# Swap by swap: an antibody Fv against a spider PUB domain

The target, a PUB domain-containing protein from Araneidae: MLDKQSLCRYMGDLISGNDSKVSRTAIETLLTIHRNILYNEKDVHFRAINPDNPNFNEKVWSVVPARMFMKKCGWVPAHNRIFFNSDEALVDIIEILLQYR

The starting antibody Fv: VH: EVQLVESGGGVVQPGRSLRLSCAASGFDSSKFDMHWVRQAPGRGLEWVAVINPDGSEKHYVDSVKGRFTISRDNSKNTLYLQMNSLRAEDTAVYFCASYSKRGVKLKYYWGQGTLVTVSS VL: DIQMTQSPSSLSASVGDRVTITCRASQSVNAYLNWYQQKPGKAPNLLIFAYELLFSGVPSRFSGSGSGTEFTLTISSLQPEDFAAYYCLQYFNYPWTFGQGTRLEIK

Here is the predicted structure of the unmutated complex.
Amino acid sequence: MLDKQSLCRYMGDLISGNDSKVSRTAIETLLTIHRNILYNEKDVHFRAINPDNPNFNEKVWSVVPARMFMKKCGWVPAHNRIFFNSDEALVDIIEILLQYR
Amino acid sequence: EVQLVESGGGVVQPGRSLRLSCAASGFDSSKFDMHWVRQAPGRGLEWVAVINPDGSEKHYVDSVKGRFTISRDNSKNTLYLQMNSLRAEDTAVYFCASYSKRGVKLKYYWGQGTLVTVSS
Amino acid sequence: DIQMTQSPSSLSASVGDRVTITCRASQSVNAYLNWYQQKPGKAPNLLIFAYELLFSGVPSRFSGSGSGTEFTLTISSLQPEDFAAYYCLQYFNYPWTFGQGTRLEIK
Repeated sequence: MLDKQSLCRYMGDLISGNDSKVSRTAIETLLTIHRNILYNEKDVHFRAINPDNPNFNEKVWSVVPARMFMKKCGWVPAHNRIFFNSDEALVDIIEILLQYR
Repeated sequence: EVQLVESGGGVVQPGRSLRLSCAASGFDSSKFDMHWVRQAPGRGLEWVAVINPDGSEKHYVDSVKGRFTISRDNSKNTLYLQMNSLRAEDTAVYFCASYSKRGVKLKYYWGQGTLVTVSS
Repeated sequence: DIQMTQSPSSLSASVGDRVTITCRASQSVNAYLNWYQQKPGKAPNLLIFAYELLFSGVPSRFSGSGSGTEFTLTISSLQPEDFAAYYCLQYFNYPWTFGQGTRLEIK
């Protein structure tokens, strides 16, 4: 079951703890990631991310509240990647992100 | 093929009761929030009630509280609306609708409605 | 209860026109707003959920924007099949509430 309260808290922390350019970039990147899964359900490519990818790391993974948001959404590490398999939560995740856009 | 089919509508006098049914086929409705939405002739849509998958949570629009009861029988894949103490303003086409945000796809289904007419 | 007010109540337009329909909430509904299309004698069809997300199978000429208390449905180039009634719905709090509807008619 998705902990929406913690997700909203992380979005609040993201916004209050960073300048608006950093928080906006993180939120838009998170939206893109989850919308890609929603609209491409059969393509497992969208469910795996290398957190050392420079673009993703700079925009999301190195930004502590955004990383914590992803972990709480159900992104789990394996080897050198993170994976998403919590399909029942996907629309709720997107709705929360849109709330803070 | 996914279908929601409402039944039980008809013409009744004020103060009487009706029970509407909504039979689901082509999918397992037991995983969905189920809703009743009504539309008076020539008027807009009005949300009436919802019931969650296990029936533990129900909500109603104020105008029907105490008179209408939403229920479900998941073994029959069927949704019900018990309408007591009917009034003229309850006259409408009643739609059942299913709504789920679970999984990678939104699942939104509507029936075609059943007409309830409350008149002397 | 959250009141949803649509404008305009009716609109005449020609095929190919760009149209916008606005929905205002009496208090914030965050992102929890749907748009529906309804043709006479038919059940409503979902067009947009979460104010901007296109539902599966809906043509890309439909788009949604806004946030909080003010939301807009846009049809970028009207097609003959788009002449219908349109409703917004807030699903932030119970009771869920629809706007009063907008009738889009052919000019």

The site is mostly helical. One stretch of the target mixes acidic Asp87, Glu88, Asp92 and Glu95 with hydrophobic Leu90, Val91, Ile94 and Leu98, followed by Gln99 and Arg101. Another contributes Arg35, Leu38, Tyr39 and the loop residue Glu41.

Binder residues are always marked heavy or light, and the rest belong to the target. Numbering is sequential along each chain. Every structure and outcome here comes from computation, and none has been checked in the lab. Each trial starts from the baseline, the best design so far.

## Heavy K105R and light Y51W/L54F

Problem: What happens with arginine in CDR-H3 and two larger aromatics in CDR-L2?

Solution: Heavy K105R with light Y51W/L54F is predicted to be strongly deleterious. In the baseline, heavy Lys105 forms a salt bridge with Glu41, light Tyr51 rests against Leu98, and the backbone of light Leu54 hydrogen-bonds to Tyr39. The variant cannot be placed reliably on the target. Crowding around CDR-L2 is plausible, but no single swap can be blamed.

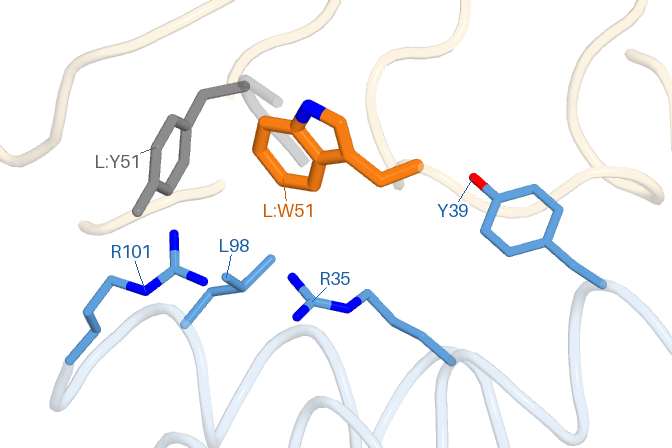
Light Y51W, overlaid on the baseline pose near Arg35, Tyr39, Leu98 and Arg101, with the old side chain gray, the new one orange and target residues blue. In every panel, a dashed line is a polar contact in that particular model; only those that persist from model to model count as bonds in the text.

## Heavy D28T

Problem: Does removing a negative charge from CDR-H1 matter?

Solution: Heavy D28T is predicted to be neutral. Neither aspartate nor threonine keeps a steady contact with the target, which probably explains the indifference. The baseline stays.

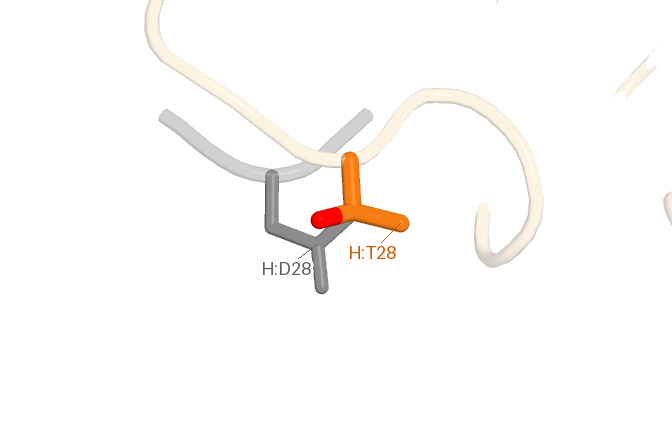
Heavy D28T, with no target residue near enough to draw.

## Heavy V104I

Problem: What does one extra carbon do in CDR-H3?

Solution: The prediction for heavy V104I is neutral. Heavy Val104 lies against Glu41 and Asp87, while isoleucine only grazes Leu38 and Glu41. These largely acidic surroundings seem to offer little to a bigger hydrocarbon, and the swap is not kept.

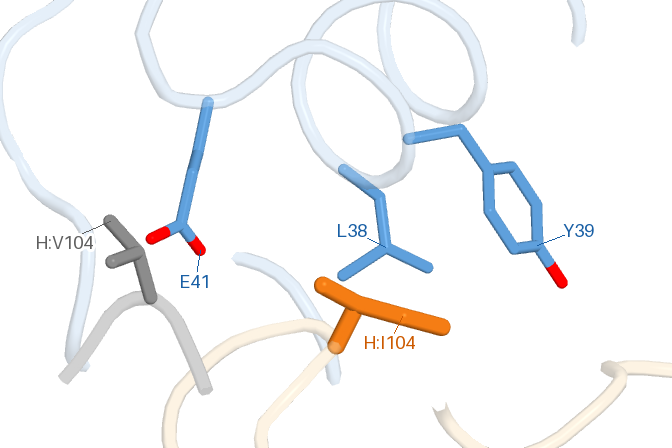
Heavy V104I beside Leu38, Tyr39 and Glu41, with the old binder overlaid on the new pose.

## Light Y91S

Problem: Can serine supply the hydroxyl that tyrosine provides in CDR-L3?

Solution: Light Y91S is predicted to be strongly deleterious. Light Tyr91 hydrogen-bonds to Glu95, and with serine no dependable model of the complex emerges. Serine holds its hydroxyl close to the backbone, likely too far from the carboxylate.

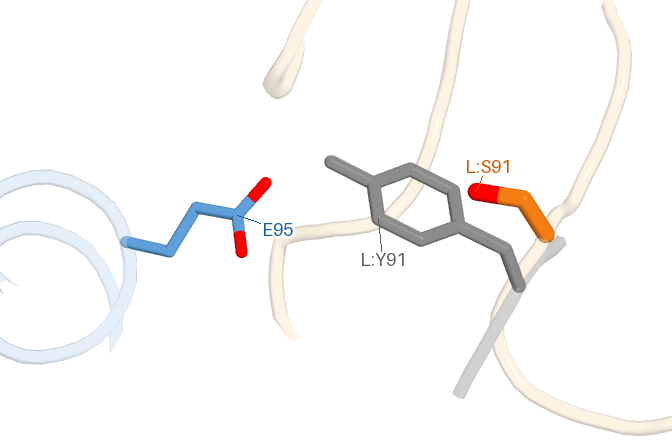
Light Y91S and the target's Glu95.

## Heavy L106I

Problem: Does moving a side-chain branch in CDR-H3 change anything?

Solution: Heavy L106I comes out neutral in the prediction. Leucine has no lasting target contact, and isoleucine merely brushes Val91, apparently too lightly to matter. Leucine remains.

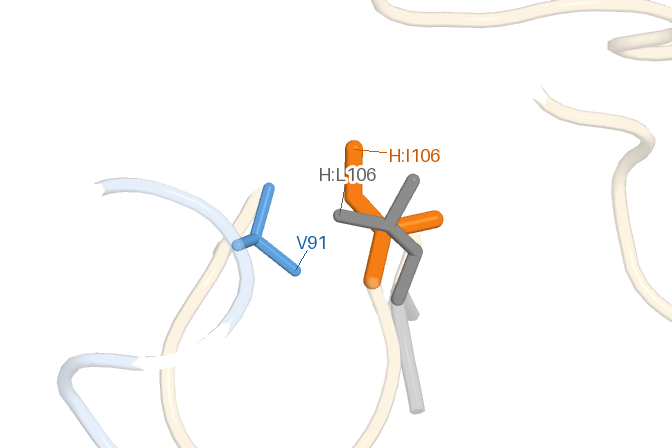
Heavy L106I near Val91.

## Light A50K

Problem: How does a positive charge fare near the target's Glu95?

Solution: A deleterious effect is predicted for light A50K. In CDR-L2, light Ala50 sits just within reach of Glu95 and Leu98. Lysine could in principle pair with the glutamate, but the variant's placement is uncertain. There may be too little room for a long side chain.

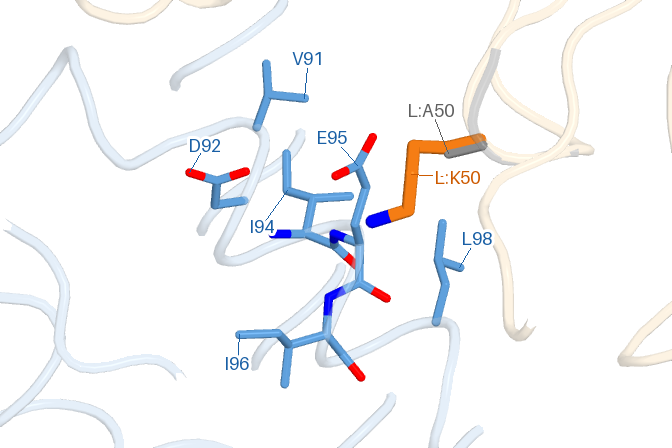
Light A50K on the baseline pose, among Val91, Asp92, Ile94, Glu95, Ile96 and Leu98.

## Heavy R102Y

Problem: Can an aromatic ring replace a CDR-H3 arginine?

Solution: Heavy R102Y is predicted to be neutral. Heavy Arg102 only skims Glu88, whereas tyrosine settles against it. The added packing may offset the lost attraction to an acidic surface. The baseline keeps arginine.

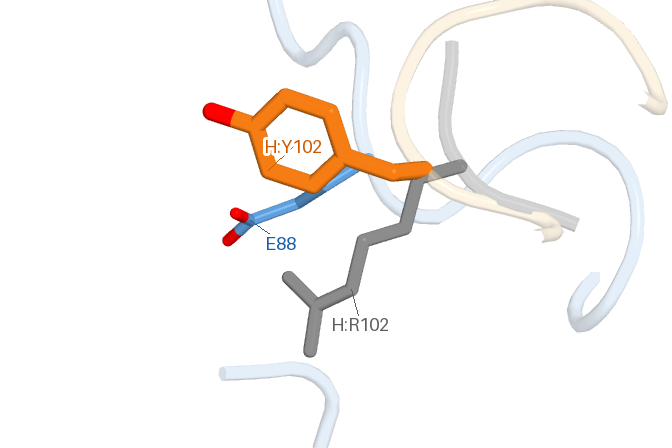
Heavy R102Y next to Glu88.

## Light L53S

Problem: What if a CDR-L2 leucine becomes small and polar?

Solution: For light L53S, the predicted effect is strongly deleterious. Light Leu53 nestles against Arg35, Ile94 and Leu98, and the serine variant finds no convincing position on the target. Serine presumably cannot cover the hydrophobic patch formed by Ile94 and Leu98.

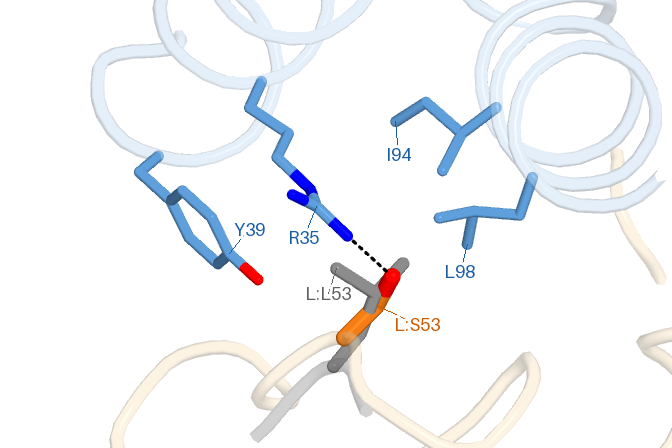
Light L53S with Arg35, Tyr39, Ile94 and Leu98.

## Light L54P

Problem: How does CDR-L2 respond to a proline?

Solution: Light L54P is predicted to be beneficial and enters the baseline. The backbone hydrogen bond to Tyr39 survives, and the proline ring now also leans on that tyrosine. Because proline restricts backbone rotation, it may help hold the loop in a suitable shape.

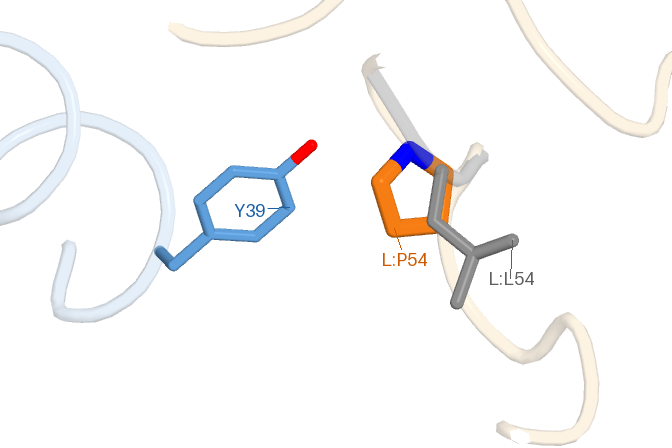
Light L54P beside Tyr39.

## Heavy V104G

Problem: What follows from removing the side chain at heavy position 104?

Solution: A beneficial effect is predicted for heavy V104G, which is carried forward. Going into this trial, heavy Val104 contacts Leu38, Glu41 and Asp87 and shares a backbone-to-backbone hydrogen bond with Asp87. Glycine keeps only that bond. Elsewhere, light Leu53 gains packing against Ile94, while light Pro54 loses its packing against Tyr39.

With isoleucine neutral and glycine favored, the backbone appears to be what counts here. Glycine may let the loop settle more comfortably.

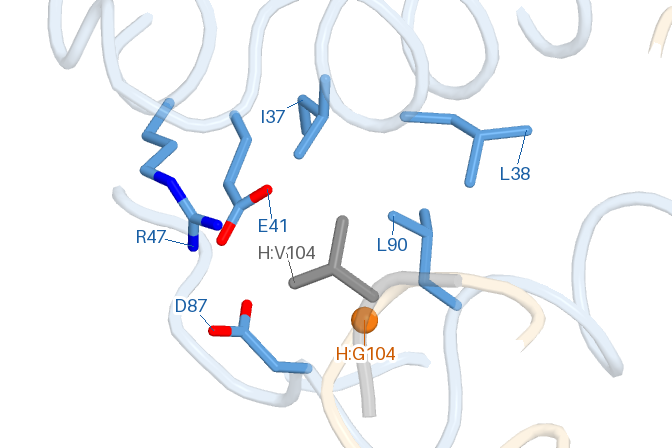
Heavy V104G amid Ile37, Leu38, Glu41, Arg47, Asp87 and Leu90.

## Light L53T

Problem: Can threonine, one methyl group larger than serine, stand in for light Leu53?

Solution: Light L53T is predicted to be strongly deleterious. Leucine contacts Arg35, Ile94 and Leu98, while the threonine variant yields no trustworthy complex. Like serine, threonine is probably too short and polar for this patch.

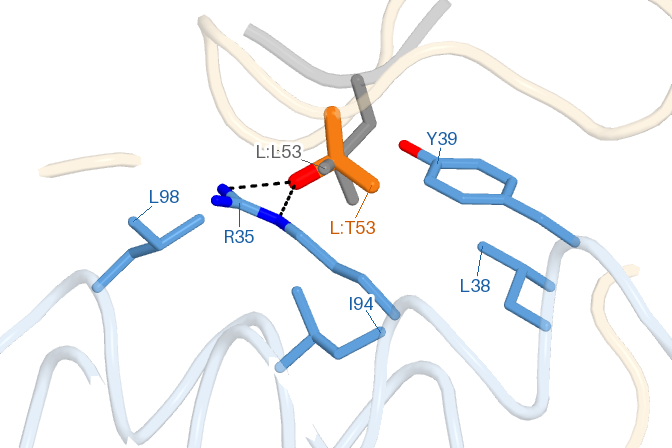
Light L53T with Arg35, Leu38, Tyr39, Ile94 and Leu98.

## Heavy R102Y/G103P and light L53K

Problem: What do tyrosine and proline in CDR-H3 do alongside lysine in CDR-L2?

Solution: Together, heavy R102Y/G103P and light L53K are predicted to be strongly deleterious. In the baseline, heavy Arg102 grazes Glu88, heavy Gly103 grazes Asp87 and Glu88, and light Leu53 lies against Arg35, Ile94 and Leu98. The variant has no reliable bound arrangement.

Lysine would bring a positive charge to a hydrophobic patch beside Arg35, and proline could distort CDR-H3. Heavy R102Y was neutral on an earlier baseline, so the other two swaps are likelier causes, though this trial cannot separate them.

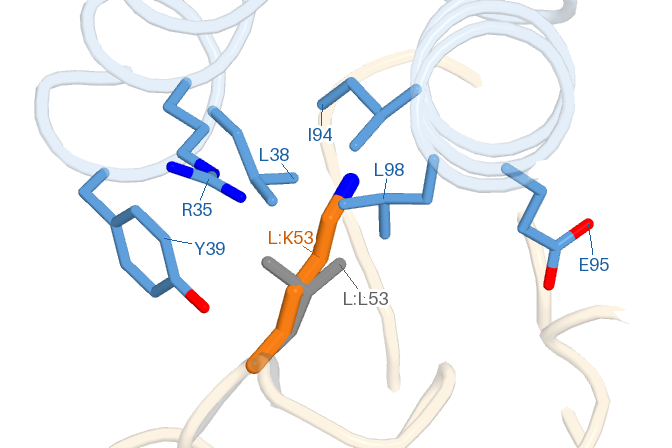
Light L53K on the baseline pose, near Arg35, Leu38, Tyr39, Ile94, Glu95 and Leu98.

## Light N30D/A31I/L53Y

Problem: How do a new acid and two bulkier side chains suit the area around Leu98?

Solution: The prediction for light N30D/A31I/L53Y is strongly deleterious. Beforehand, light Asn30 touches and hydrogen-bonds to Gln99, light Ala31 meets Leu98, and light Leu53 covers its usual patch. Afterward, the binder cannot be positioned with confidence. Isoleucine and tyrosine might crowd Leu98, but the role of each swap is unresolved.

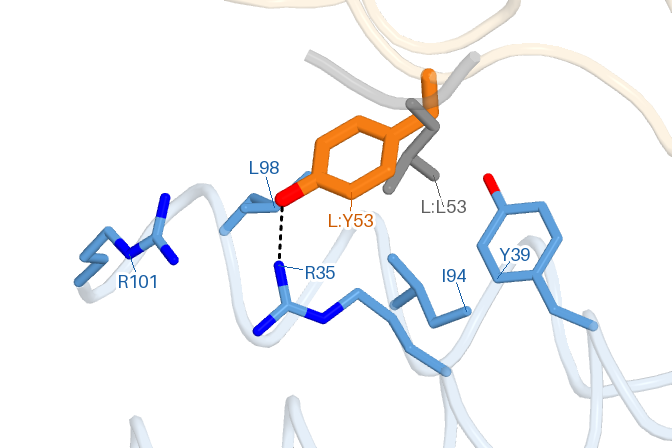
Light L53Y with Arg35, Tyr39, Ile94, Leu98 and Arg101.

## Heavy R102I

Problem: Does a branched hydrocarbon suit heavy position 102?

Solution: Heavy R102I is predicted to be deleterious. Arginine's faint contact with Glu88 disappears, and isoleucine makes no steady contact of its own. Tyrosine offered packing in exchange for the charge, whereas isoleucine seems to offer nothing in return.

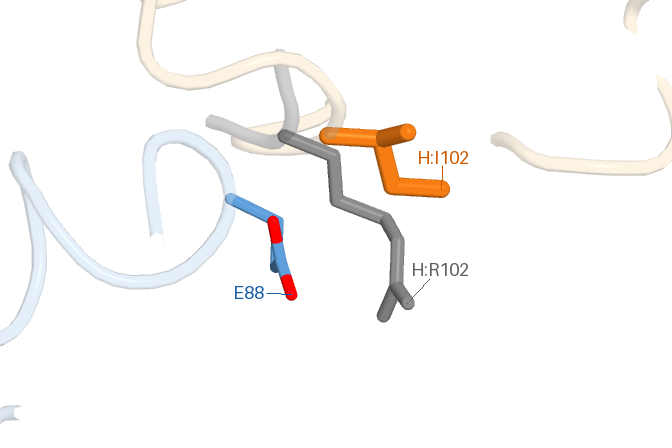
Heavy R102I near Glu88.

## Heavy G103Y/K105R and light N30A

Problem: What comes of enlarging two CDR-H3 residues while trimming one in CDR-L1?

Solution: Heavy G103Y/K105R with light N30A is predicted to be beneficial, and all three swaps join the baseline. Heavy Tyr103 lightly touches Asp87, where glycine brushed both Asp87 and Glu88. Heavy Arg105 preserves the salt bridge to Glu41. Light Ala30 still rests on Gln99 but gives up the hydrogen bond.

These contacts do not explain the gain, and no swap can take individual credit. Heavy K105R was also in the first trial, so it can evidently belong to either a beneficial or a deleterious combination.

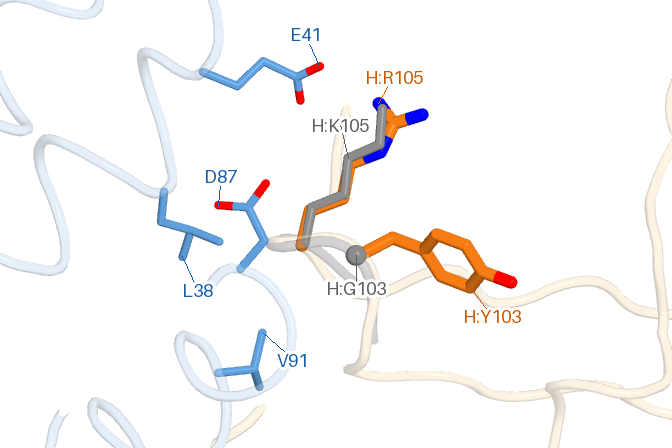
Heavy G103Y/K105R with Leu38, Glu41, Asp87 and Val91.

## Heavy R105Y

Problem: How does tyrosine compare with arginine opposite Glu41?

Solution: The predicted effect of heavy R105Y is deleterious. Tyrosine fits against Leu38, Glu41 and Leu90 and hydrogen-bonds to Arg47, but arginine's salt bridge to Glu41 is gone. The charge pair appears to be worth more than the broader contact.

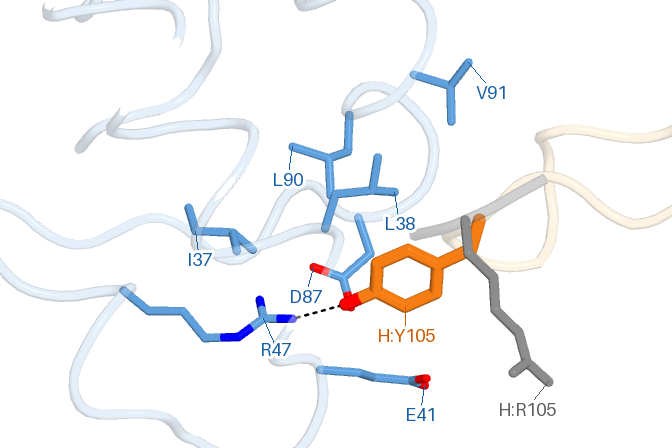
Heavy R105Y among Ile37, Leu38, Glu41, Arg47, Asp87, Leu90 and Val91.

## Light Y32K

Problem: How does lysine compare with a CDR-L1 tyrosine opposite Glu95?

Solution: Light Y32K is predicted to be deleterious. The tyrosine's packing against Glu95 gives way to a salt bridge. Elsewhere, light Phe49 gains contact with Val91 and heavy Lys101 is no longer close to the like-charged Lys4, but light Leu53 loses its packing against Leu98. Several of these changes look attractive, so the lost packing probably outweighs them.

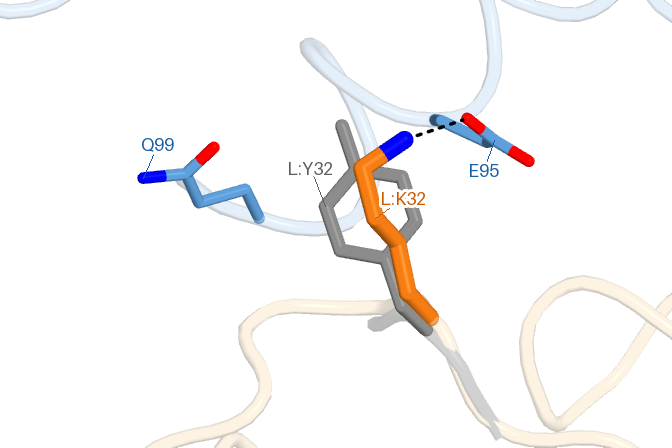
Light Y32K beside Glu95 and Gln99.

## Heavy S56N/R102I and light Y32K

Problem: Do two earlier swaps behave differently when combined with a change in CDR-H2?

Solution: As a set, heavy S56N/R102I and light Y32K are predicted to be deleterious. Heavy position 56 has no steady target contact with either residue. In this baseline, heavy Arg102 lies against Glu88, hydrogen-bonds to its backbone and forms a salt bridge with Asp92, while isoleucine hardly reaches Glu88.

Light Lys32 again trades packing for a salt bridge with Glu95, and light Leu53 again loses its hold on Leu98. Heavy Arg105 gains packing against Glu41 and a hydrogen bond to the backbone of Leu38, and light Phe49 meets Val91, but these apparently do not cover the losses.

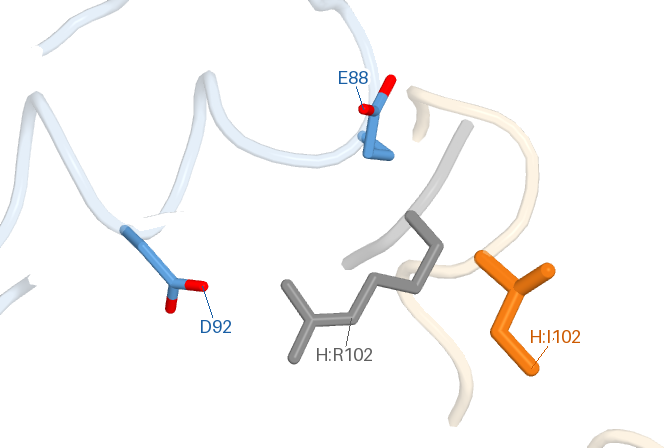
Heavy R102I with Glu88 and Asp92.

## The resulting design

The best design carries heavy G103Y/V104G/K105R and light N30A/L54P. It is predicted to be far better than the start, and its interface is modelled with confidence.

Its sequence: VH: EVQLVESGGGVVQPGRSLRLSCAASGFDSSKFDMHWVRQAPGRGLEWVAVINPDGSEKHYVDSVKGRFTISRDNSKNTLYLQMNSLRAEDTAVYFCASYSKRYGRLKYYWGQGTLVTVSS VL: DIQMTQSPSSLSASVGDRVTITCRASQSVAAYLNWYQQKPGKAPNLLIFAYELPFSGVPSRFSGSGSGTEFTLTISSLQPEDFAAYYCLQYFNYPWTFGQGTRLEIK

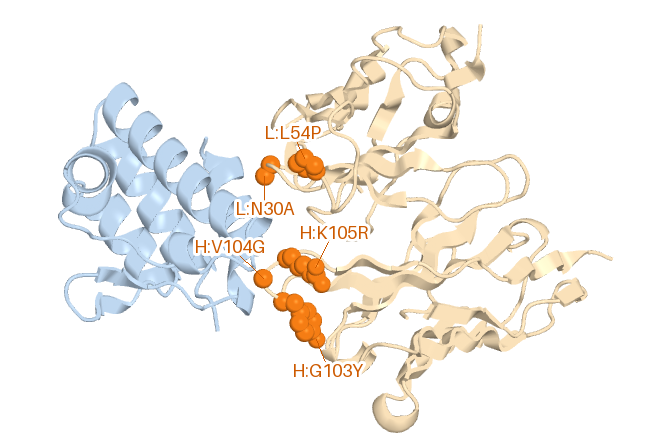
The whole final complex, with the target pale blue, the binder pale orange and side chains that differ from the start as orange spheres.

## What this target wants

In CDR-H3, the predictions favor positive side chains facing the target's acids. Heavy Lys101 pairs with Asp92 and Glu95, although it was never varied. Heavy Arg102 reaches Glu88 and Asp92; tyrosine was tolerated there on an early baseline, but isoleucine is disfavored. Heavy position 105 does best with lysine or arginine opposite Glu41. Heavy position 104 meets Asp87 through its backbone, and glycine is the best of the residues tried.

On the light chain, the predictions favor close packing around Leu98 and Glu95. That means leucine at light position 53, where every variant with a replacement is strongly deleterious, and tyrosines at light positions 32 and 91. Proline suits light position 54, beside Tyr39. Light Glu52, also never varied, forms salt bridges with Arg35 and Arg101.

The predictions argue against small polar residues at light positions 53 and 91, and against lysine at light positions 32 and 50, even with an acid nearby. They favor keeping the salt bridge at heavy position 105 and the aromatic packing at light position 32, so a new contact is best judged against the one it displaces.